# Mutating a minibinder against phosphonopyruvate decarboxylase

The target is phosphonopyruvate decarboxylase from Tumebacillus, possibly just one domain of it: MKMTDAMQAVLNRYPDALYVSTCGYISRDFYNLQDTTNNFYLLGSMGMAAPVGLGLALTHPDKTVVVLDGDGSFMMNLGIIAMITAEQPQNLVHVVLDNRMYESTGGQKPVQFENMVDVARAAGYGHAVQVRDESEFAQLDGLEGLTFVQAMIAPRTEKIGKRIHWTPQELVERFRLEPQKG

The starting binder has 63 residues: NELFQFLSYFSFKSARQAAIAAYGLSLIKEYKDFDFSKPPTPEQLKEFKEAFKEFGLPTDLFD

Computed backbone of the complex, before any changes:
């Protein structure tokens, strides 16, 4: 599926969630799809989306927290699943937007983590699902508790949208009080 | 990455404390002109505690 279609399917199911997104195209696509004060875009800390999201979820257990992670960012800090499952945040939805199955055809064999969902479940996520298209997000319907989602993303064919116009300081100022609002 | 490396200067008591520190420091990294390539000074630790208080976060994570 397209990256933005996966993001829209997540937004439709968690419209009031706080979002932590990994740097690069994931944050840029999410910004162009629906920029709100609930969105915290990481600008340079690859591998930190899940730790940051865990910290946010632990400090605000009454808020749903969605992490929009990339497969590269997730693989950079794979040990995070041990920290997440040790803490069992019931309000965390950990989404990995995985495009490695469709990586460049420039002569390199695709790197696949075929058992990512099984690893997450075995580590102690209460729910772990793989979704290959927008309709398969229905697997999330009625689920509560710590959730892992591997979303299978096709190679980019769409044009890259606008750069995030917020300065780093503006991103912090608009987001920092949002978790405290009722 | 610089933030992950910076967190290694601290001995957190739990995964909970480390994750909350990661969140609070991610806000400080974007909000303050702070050099994360070096260990924090006592004055910088005081600034972190003040910022964490302002963010509604625990102030004792770095003790």
């Amino acid at each position: 599926m397209k990256m933005t279609d996966a993001m829209q399917a997540v937004l439709n199911r968690y419209p009031d969630a706080l979002y932590v997104s990994t740097c690069g195209y994931i944050s840029r696509d999410f910004y162009n799809l629906q920029d709100t004060t609930n969105n915290f875009y990481l600008l340079g800390s690859m591998g930190m989306a899940a730790p940051v999201g865990l910290g946010l979820a632990l400090t605000h257990p009454d808020k749903t927290v969605v992490v929009l992670d990339g497969d590269g960012s997730f693989m950079m800090n794979l040990g995070i699943i041990a920290m997440i499952t040790a803490e069992q945040p019931q309000n965390l939805v950990h989404v990995v937007l995985d495009n490695r199955m469709y990586e460049s055809t420039g002569g390199q064999k695709p790197v696949q983590f075929e058992n990512m969902v099984d690893v997450a479940r075995a580590a102690g996520y209460g729910h772990a699902v793989q979704v290959r298209d927008e309709s398969e997000f229905a697997q999330l319907d009625g689920l509560e508790g710590l959730t892992f989602v591997q979303a299978m993303i096709a190679p980019r064919t769409e044009k890259i949208g606008k750069r995030i116009h917020w300065t780093p300081q503006e991103l912090v100022e608009r987001f920092r009080l949002e978790p405290q609002k009722g | 990455n610089e933030l992950f490396q910076f967190l290694s200067y601290f001995s957190f008591k739990s995964a909970r404390q480390a994750a909350i520190a990661a969140y609070g420091l991610s806000l400080i990294k974007e909000y303050k002109d702070f050099d994360f390539s070096k260990p924090p000074t006592p004055e910088q630790l005081k600034e972190f505690k003040e910022a964490f208080k302002e963010f509604g976060l625990p102030t004792d994570l770095f003790d």

The site is largely helical and hydrophobic. The binder's second helix lies across target residues Pro51 to Thr59 and reaches Phe40 and Val172. Its N-terminus meets the target's Ser45, Met46 and Met48, and its third helix meets Arg176.

Nothing here is measured in a lab: the structures are computer predictions, and so is every effect. Each mutant is made from the best design so far and compared with it.

## L27Y, E30F and E54R

The binder's Leu27 rests on target Phe40 and Val172, its Glu30 touches Pro168 and Val172, and its Glu54 forms a salt bridge with Arg176. Is this trio neutral for predicted binding?

No, it is detrimental, and all three are dropped. Phe30 adds hydrophobic contacts and Tyr27 keeps leucine's partners, but Arg54 leaves the target, and binder Tyr23 loses Val52 and Phe175. Charge repulsion or crowding could be responsible, though no one mutation can be blamed.

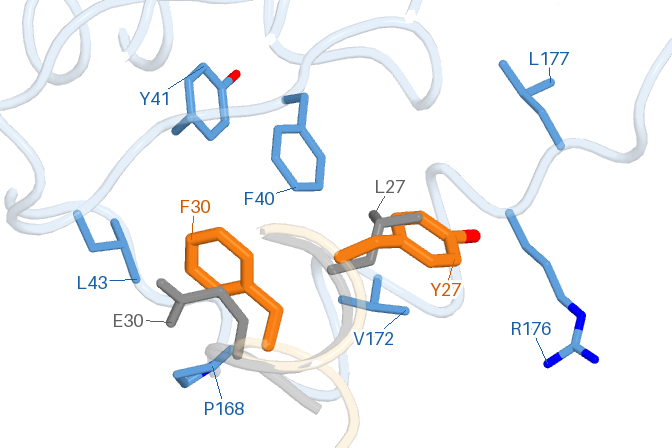
E30F and L27Y near target Phe40, Leu43, Pro168 and Val172, with old side chains gray, new ones orange and the target blue. Dashes in these pictures mark polar contacts in a single prediction; some don't hold up in repeat predictions, and the text doesn't count them.

## E30Q

Besides touching target Pro168 and Val172, the binder's Glu30 shares a backbone hydrogen bond with Gln169. Is glutamine's predicted effect enhancing, neutral or detrimental?

Enhancing, and E30Q is kept. Gln30 retains the backbone bond, settles against Phe40 and Leu43, and hydrogen-bonds to the backbone of Tyr41 and Leu43. An amide can donate hydrogen bonds where a carboxylate cannot, which probably suits this stretch of backbone.

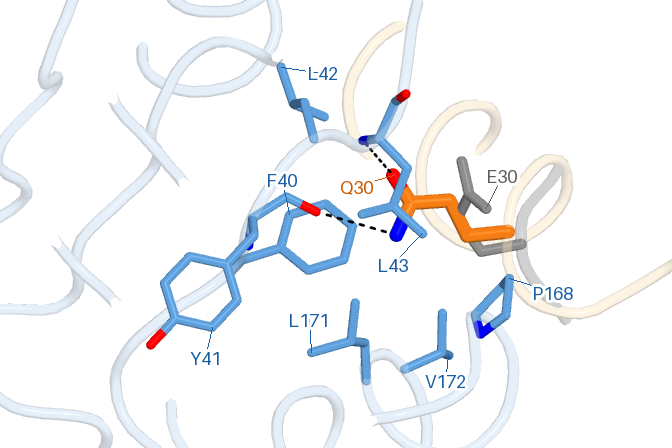
E30Q with target Phe40, Tyr41, Leu43 and Pro168.

## A18M

The binder's Ala18 only grazes target Met83. Does methionine help or hurt predicted binding?

Neither, so alanine stays. Met18 does lie against Met83, but this extra contact seems to add little.

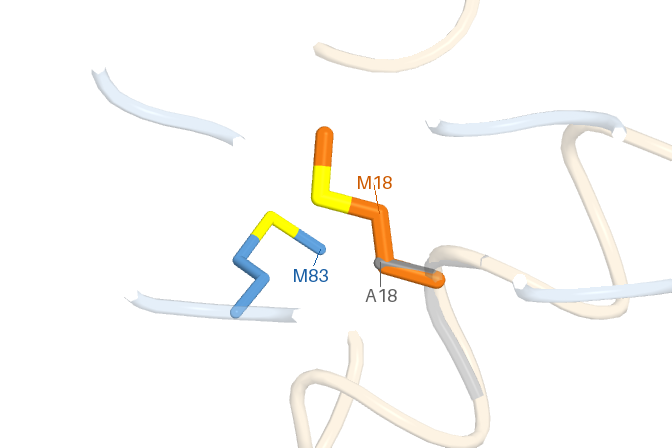
A18M beside target Met83.

## F4L

The binder's Phe4 leans on target Met48. Is leucine bad news for predicted binding?

No, neither good nor bad, and it is not adopted. Leu4 also reaches Met48, suggesting that this contact needs no aromatic ring.

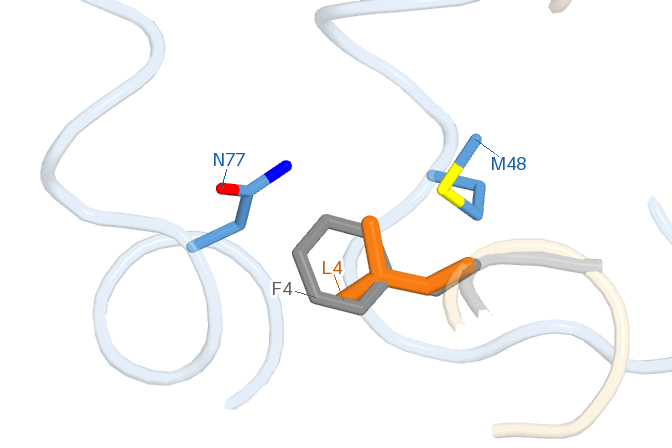
F4L near target Met48 and Asn77.

## E54P

The binder's Glu54, in the third helix, now lies against target Arg176. How does predicted affinity change with proline?

It falls sharply, so glutamate stays. Pro54 hardly reaches Arg176, and neighboring Phe55 loses its backbone hydrogen bond to target Gln180. Proline lacks the amide hydrogen a helix relies on and may distort this segment.

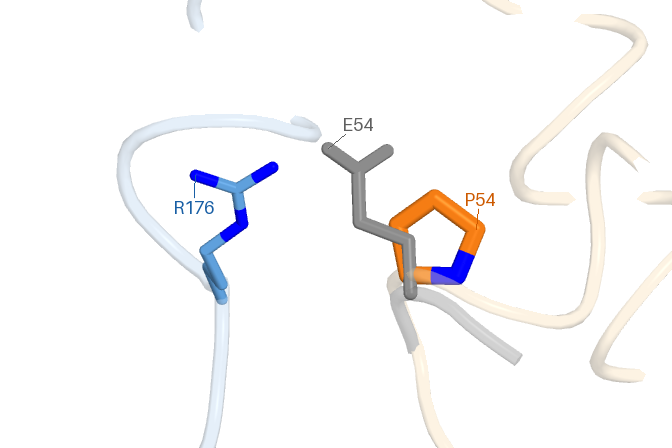
E54P beside target Arg176.

## F4R

The binder's Phe4 still has target Met48 as its one partner. Is arginine a neutral change for predicted binding?

No, it is beneficial, and F4R is carried forward. Arg4 keeps Met48, adds Asn77 and hydrogen-bonds to the backbone of Met76. Its long stem apparently supplies the packing, while its tip makes a bond that neither phenylalanine nor leucine can.

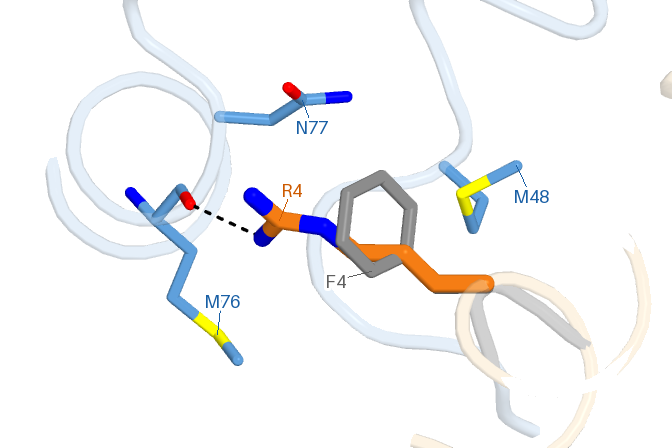
F4R with target Met48, Met76 and Asn77.

## L57Q

The binder's Leu57, in a loop, sits against target Thr59. Would you class glutamine's predicted effect as enhancing, neutral or detrimental?

Strongly detrimental, so leucine remains. Gln57 hydrogen-bonds to Thr59, and binder Arg16 gains a salt bridge with Glu87, but binder Phe55 loses its bond to Gln180. The new polar contacts seem a poor trade for hydrophobic packing that may hold the loop in place.

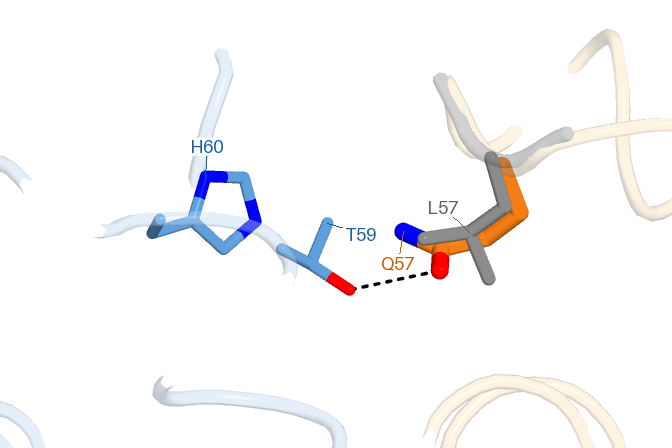
L57Q near target Thr59 and His60.

## E54D

In the current model, the binder's Glu54 only brushes target Arg176. Does aspartate help or hurt predicted binding?

Neither, and glutamate is retained. Asp54 keeps the charge and is just as marginal a contact, so side-chain length appears to matter little here.

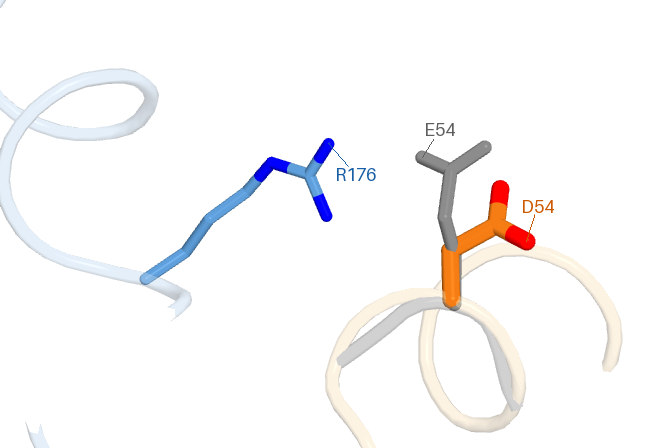
E54D beside target Arg176.

## F6L, A18M and S26A

The binder's Phe6 has no lasting target contact, its Ala18 skims Met83, and its Ser26 touches Val52. Are these mutations bad news for predicted binding?

No, they are good news, and all three are kept. Leu6 stays off the target, Met18 packs against Met83, and Ala26 keeps Val52. Elsewhere, binder Lys29 bonds to the backbone of Leu43, and binder Arg16 swaps a backbone hydrogen bond with Glu87 for a salt bridge.

Alanine favors helices and may suit hydrophobic Val52 better than serine. Still, only A18M has been tried alone, to no clear effect, so the gain belongs to the set.

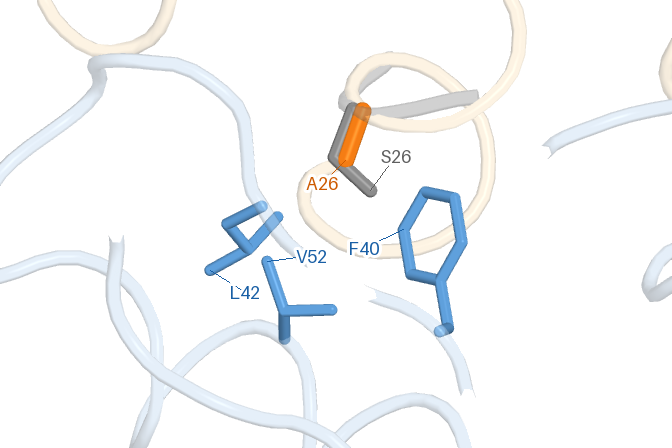
S26A near target Phe40, Leu42 and Val52.

## N1E

The binder's Asn1 touches target Ser45 and hydrogen-bonds to the backbone of Met46. What does glutamate do to predicted affinity?

It lowers it, so asparagine stays. Glu1 makes only glancing contact with either residue and loses the bond, perhaps because its side chain is longer and cannot act as a donor.

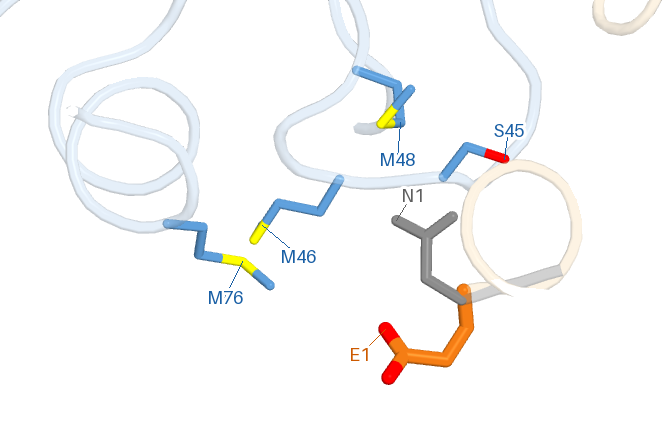
N1E near target Ser45 and Met46.

## A22Q, L27M and E54D

The binder's Ala22 sits on target Pro51, its Leu27 meets Phe40 and Val172, and its Glu54 is again salt-bridged to Arg176. Is this combination neutral for predicted binding?

No, it is very detrimental and is discarded. Gln22 adds Met48 and Met27 keeps leucine's partners, but Asp54 loses Arg176, and binder Lys29 loses its bond to Leu43. E54D alone was neutral earlier, which casts suspicion on the other two without settling the matter. Glutamine may be too bulky against Pro51.

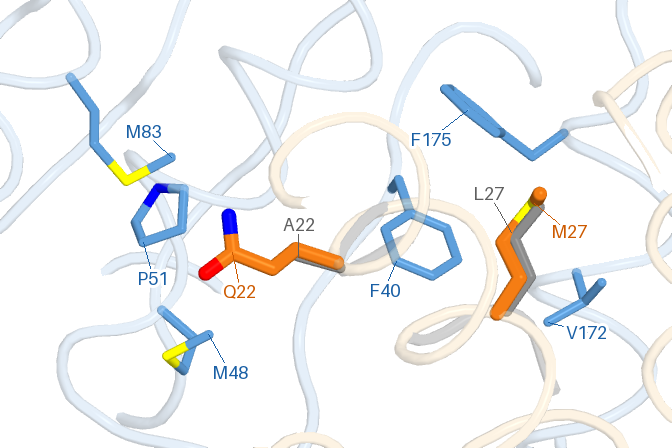
A22Q and L27M near target Phe40, Met48, Pro51 and Val172.

## Q30V

The binder's Gln30 packs against target Phe40, Leu42 and Leu43 and bonds to the backbone of Tyr41, Leu43 and Gln169. Should valine be predicted as enhancing, neutral or detrimental?

Detrimental, so glutamine stays. Val30 touches only Pro168 and Val172, and all those hydrogen bonds disappear. This supports the idea that the position rewards a long side chain with a hydrogen-bond donor.

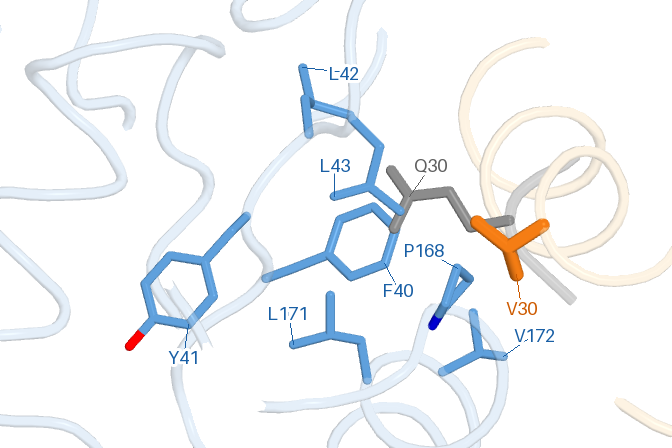
Q30V with target Phe40, Tyr41, Leu43, Pro168 and Val172.

## A26L

The binder's Ala26 rests on target Val52. Does leucine help or hurt predicted binding?

It hurts badly and is rejected. Leu26 adds Phe40 and Leu42, but the binder's Ala22 loses Pro51, its Lys29 loses the bond to Leu43, and its Gln30 loses the bond to Tyr41. A space that accepts serine or alanine is probably too tight for leucine.

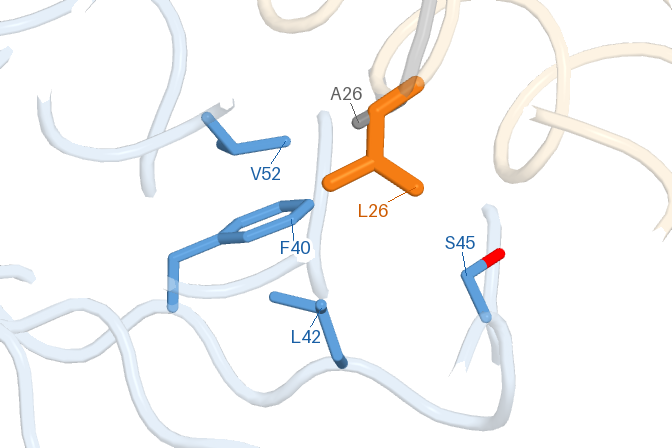
A26L near target Phe40, Leu42 and Val52.

## A19G

The binder's Ala19 nestles against target Leu54. Is glycine bad news for predicted binding?

Yes, it is, so alanine remains. Gly19 scarcely touches Pro51, Leu54 and Gly55, and more distant bonds to target Gln169 and Arg176 are lost. Removing the methyl group likely costs both packing and helix stability.

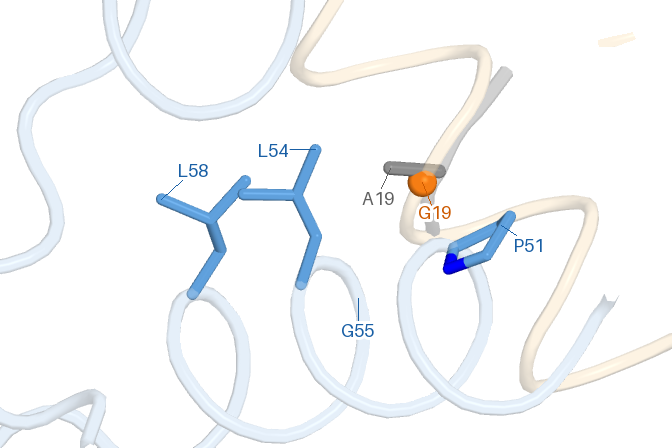
A19G near target Pro51, Leu54 and Gly55.

## I20L

The binder's Ile20 now makes only light contact with target Gly55, Leu58 and Thr59. Where does leucine send predicted affinity?

Steeply down, so isoleucine stays. Leu20 touches the same residues just as lightly, so its own contacts do not explain the drop. Binder Tyr23, however, loses Val52 and Phe175, hinting that isoleucine's shape helps position that ring.

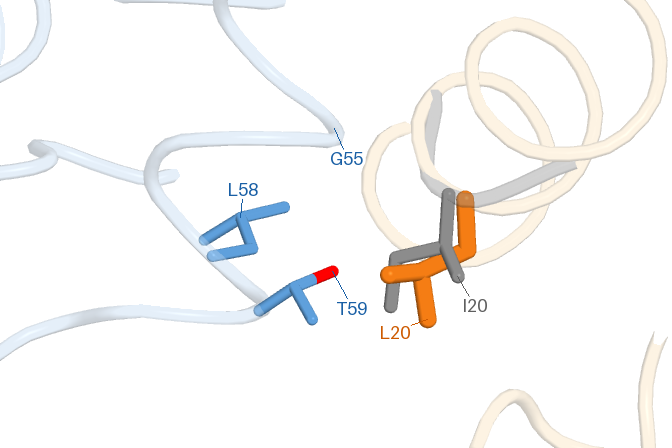
I20L near target Gly55, Leu58 and Thr59.

## The final design

The best design overall carries F4R, F6L, A18M, S26A and E30Q: NELRQLLSYFSFKSARQMAIAAYGLALIKQYKDFDFSKPPTPEQLKEFKEAFKEFGLPTDLFD

Its interface is modelled with confidence, and it is predicted to bind far better than the starting design.

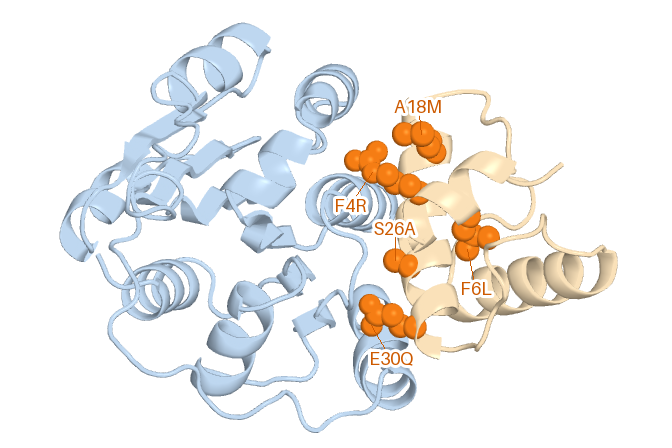
The final complex, with the target pale blue, the binder pale orange and the mutated side chains as orange spheres.

## What this target wants

The predictions favor a helix fitted closely to the target's hydrophobic surface. Binder Tyr23 spans target Val52, Gly55, Leu56 and Phe175, while binder Leu27 covers Phe40 and Val172. Around them, the models prefer alanine at 19, a small residue at 26 and perhaps 22, isoleucine at 20, and hydrophobic leucine at 57.

They also favor side chains that can donate hydrogen bonds to the target's backbone: Asn1 to Met46, Arg4 to Met76, and Gln30 to Tyr41 and Leu43. Binder Arg16 and Glu54 pair with target Glu87 and Arg176, although these salt bridges come and go between models.

The changes to avoid, by these predictions, are bulk at 26, glycine at 19, leucine at 20, proline at 54, glutamine at 57, and loss of the donors at 1 and 30. An added contact is no guarantee of better predicted binding, especially when its neighbors lose theirs.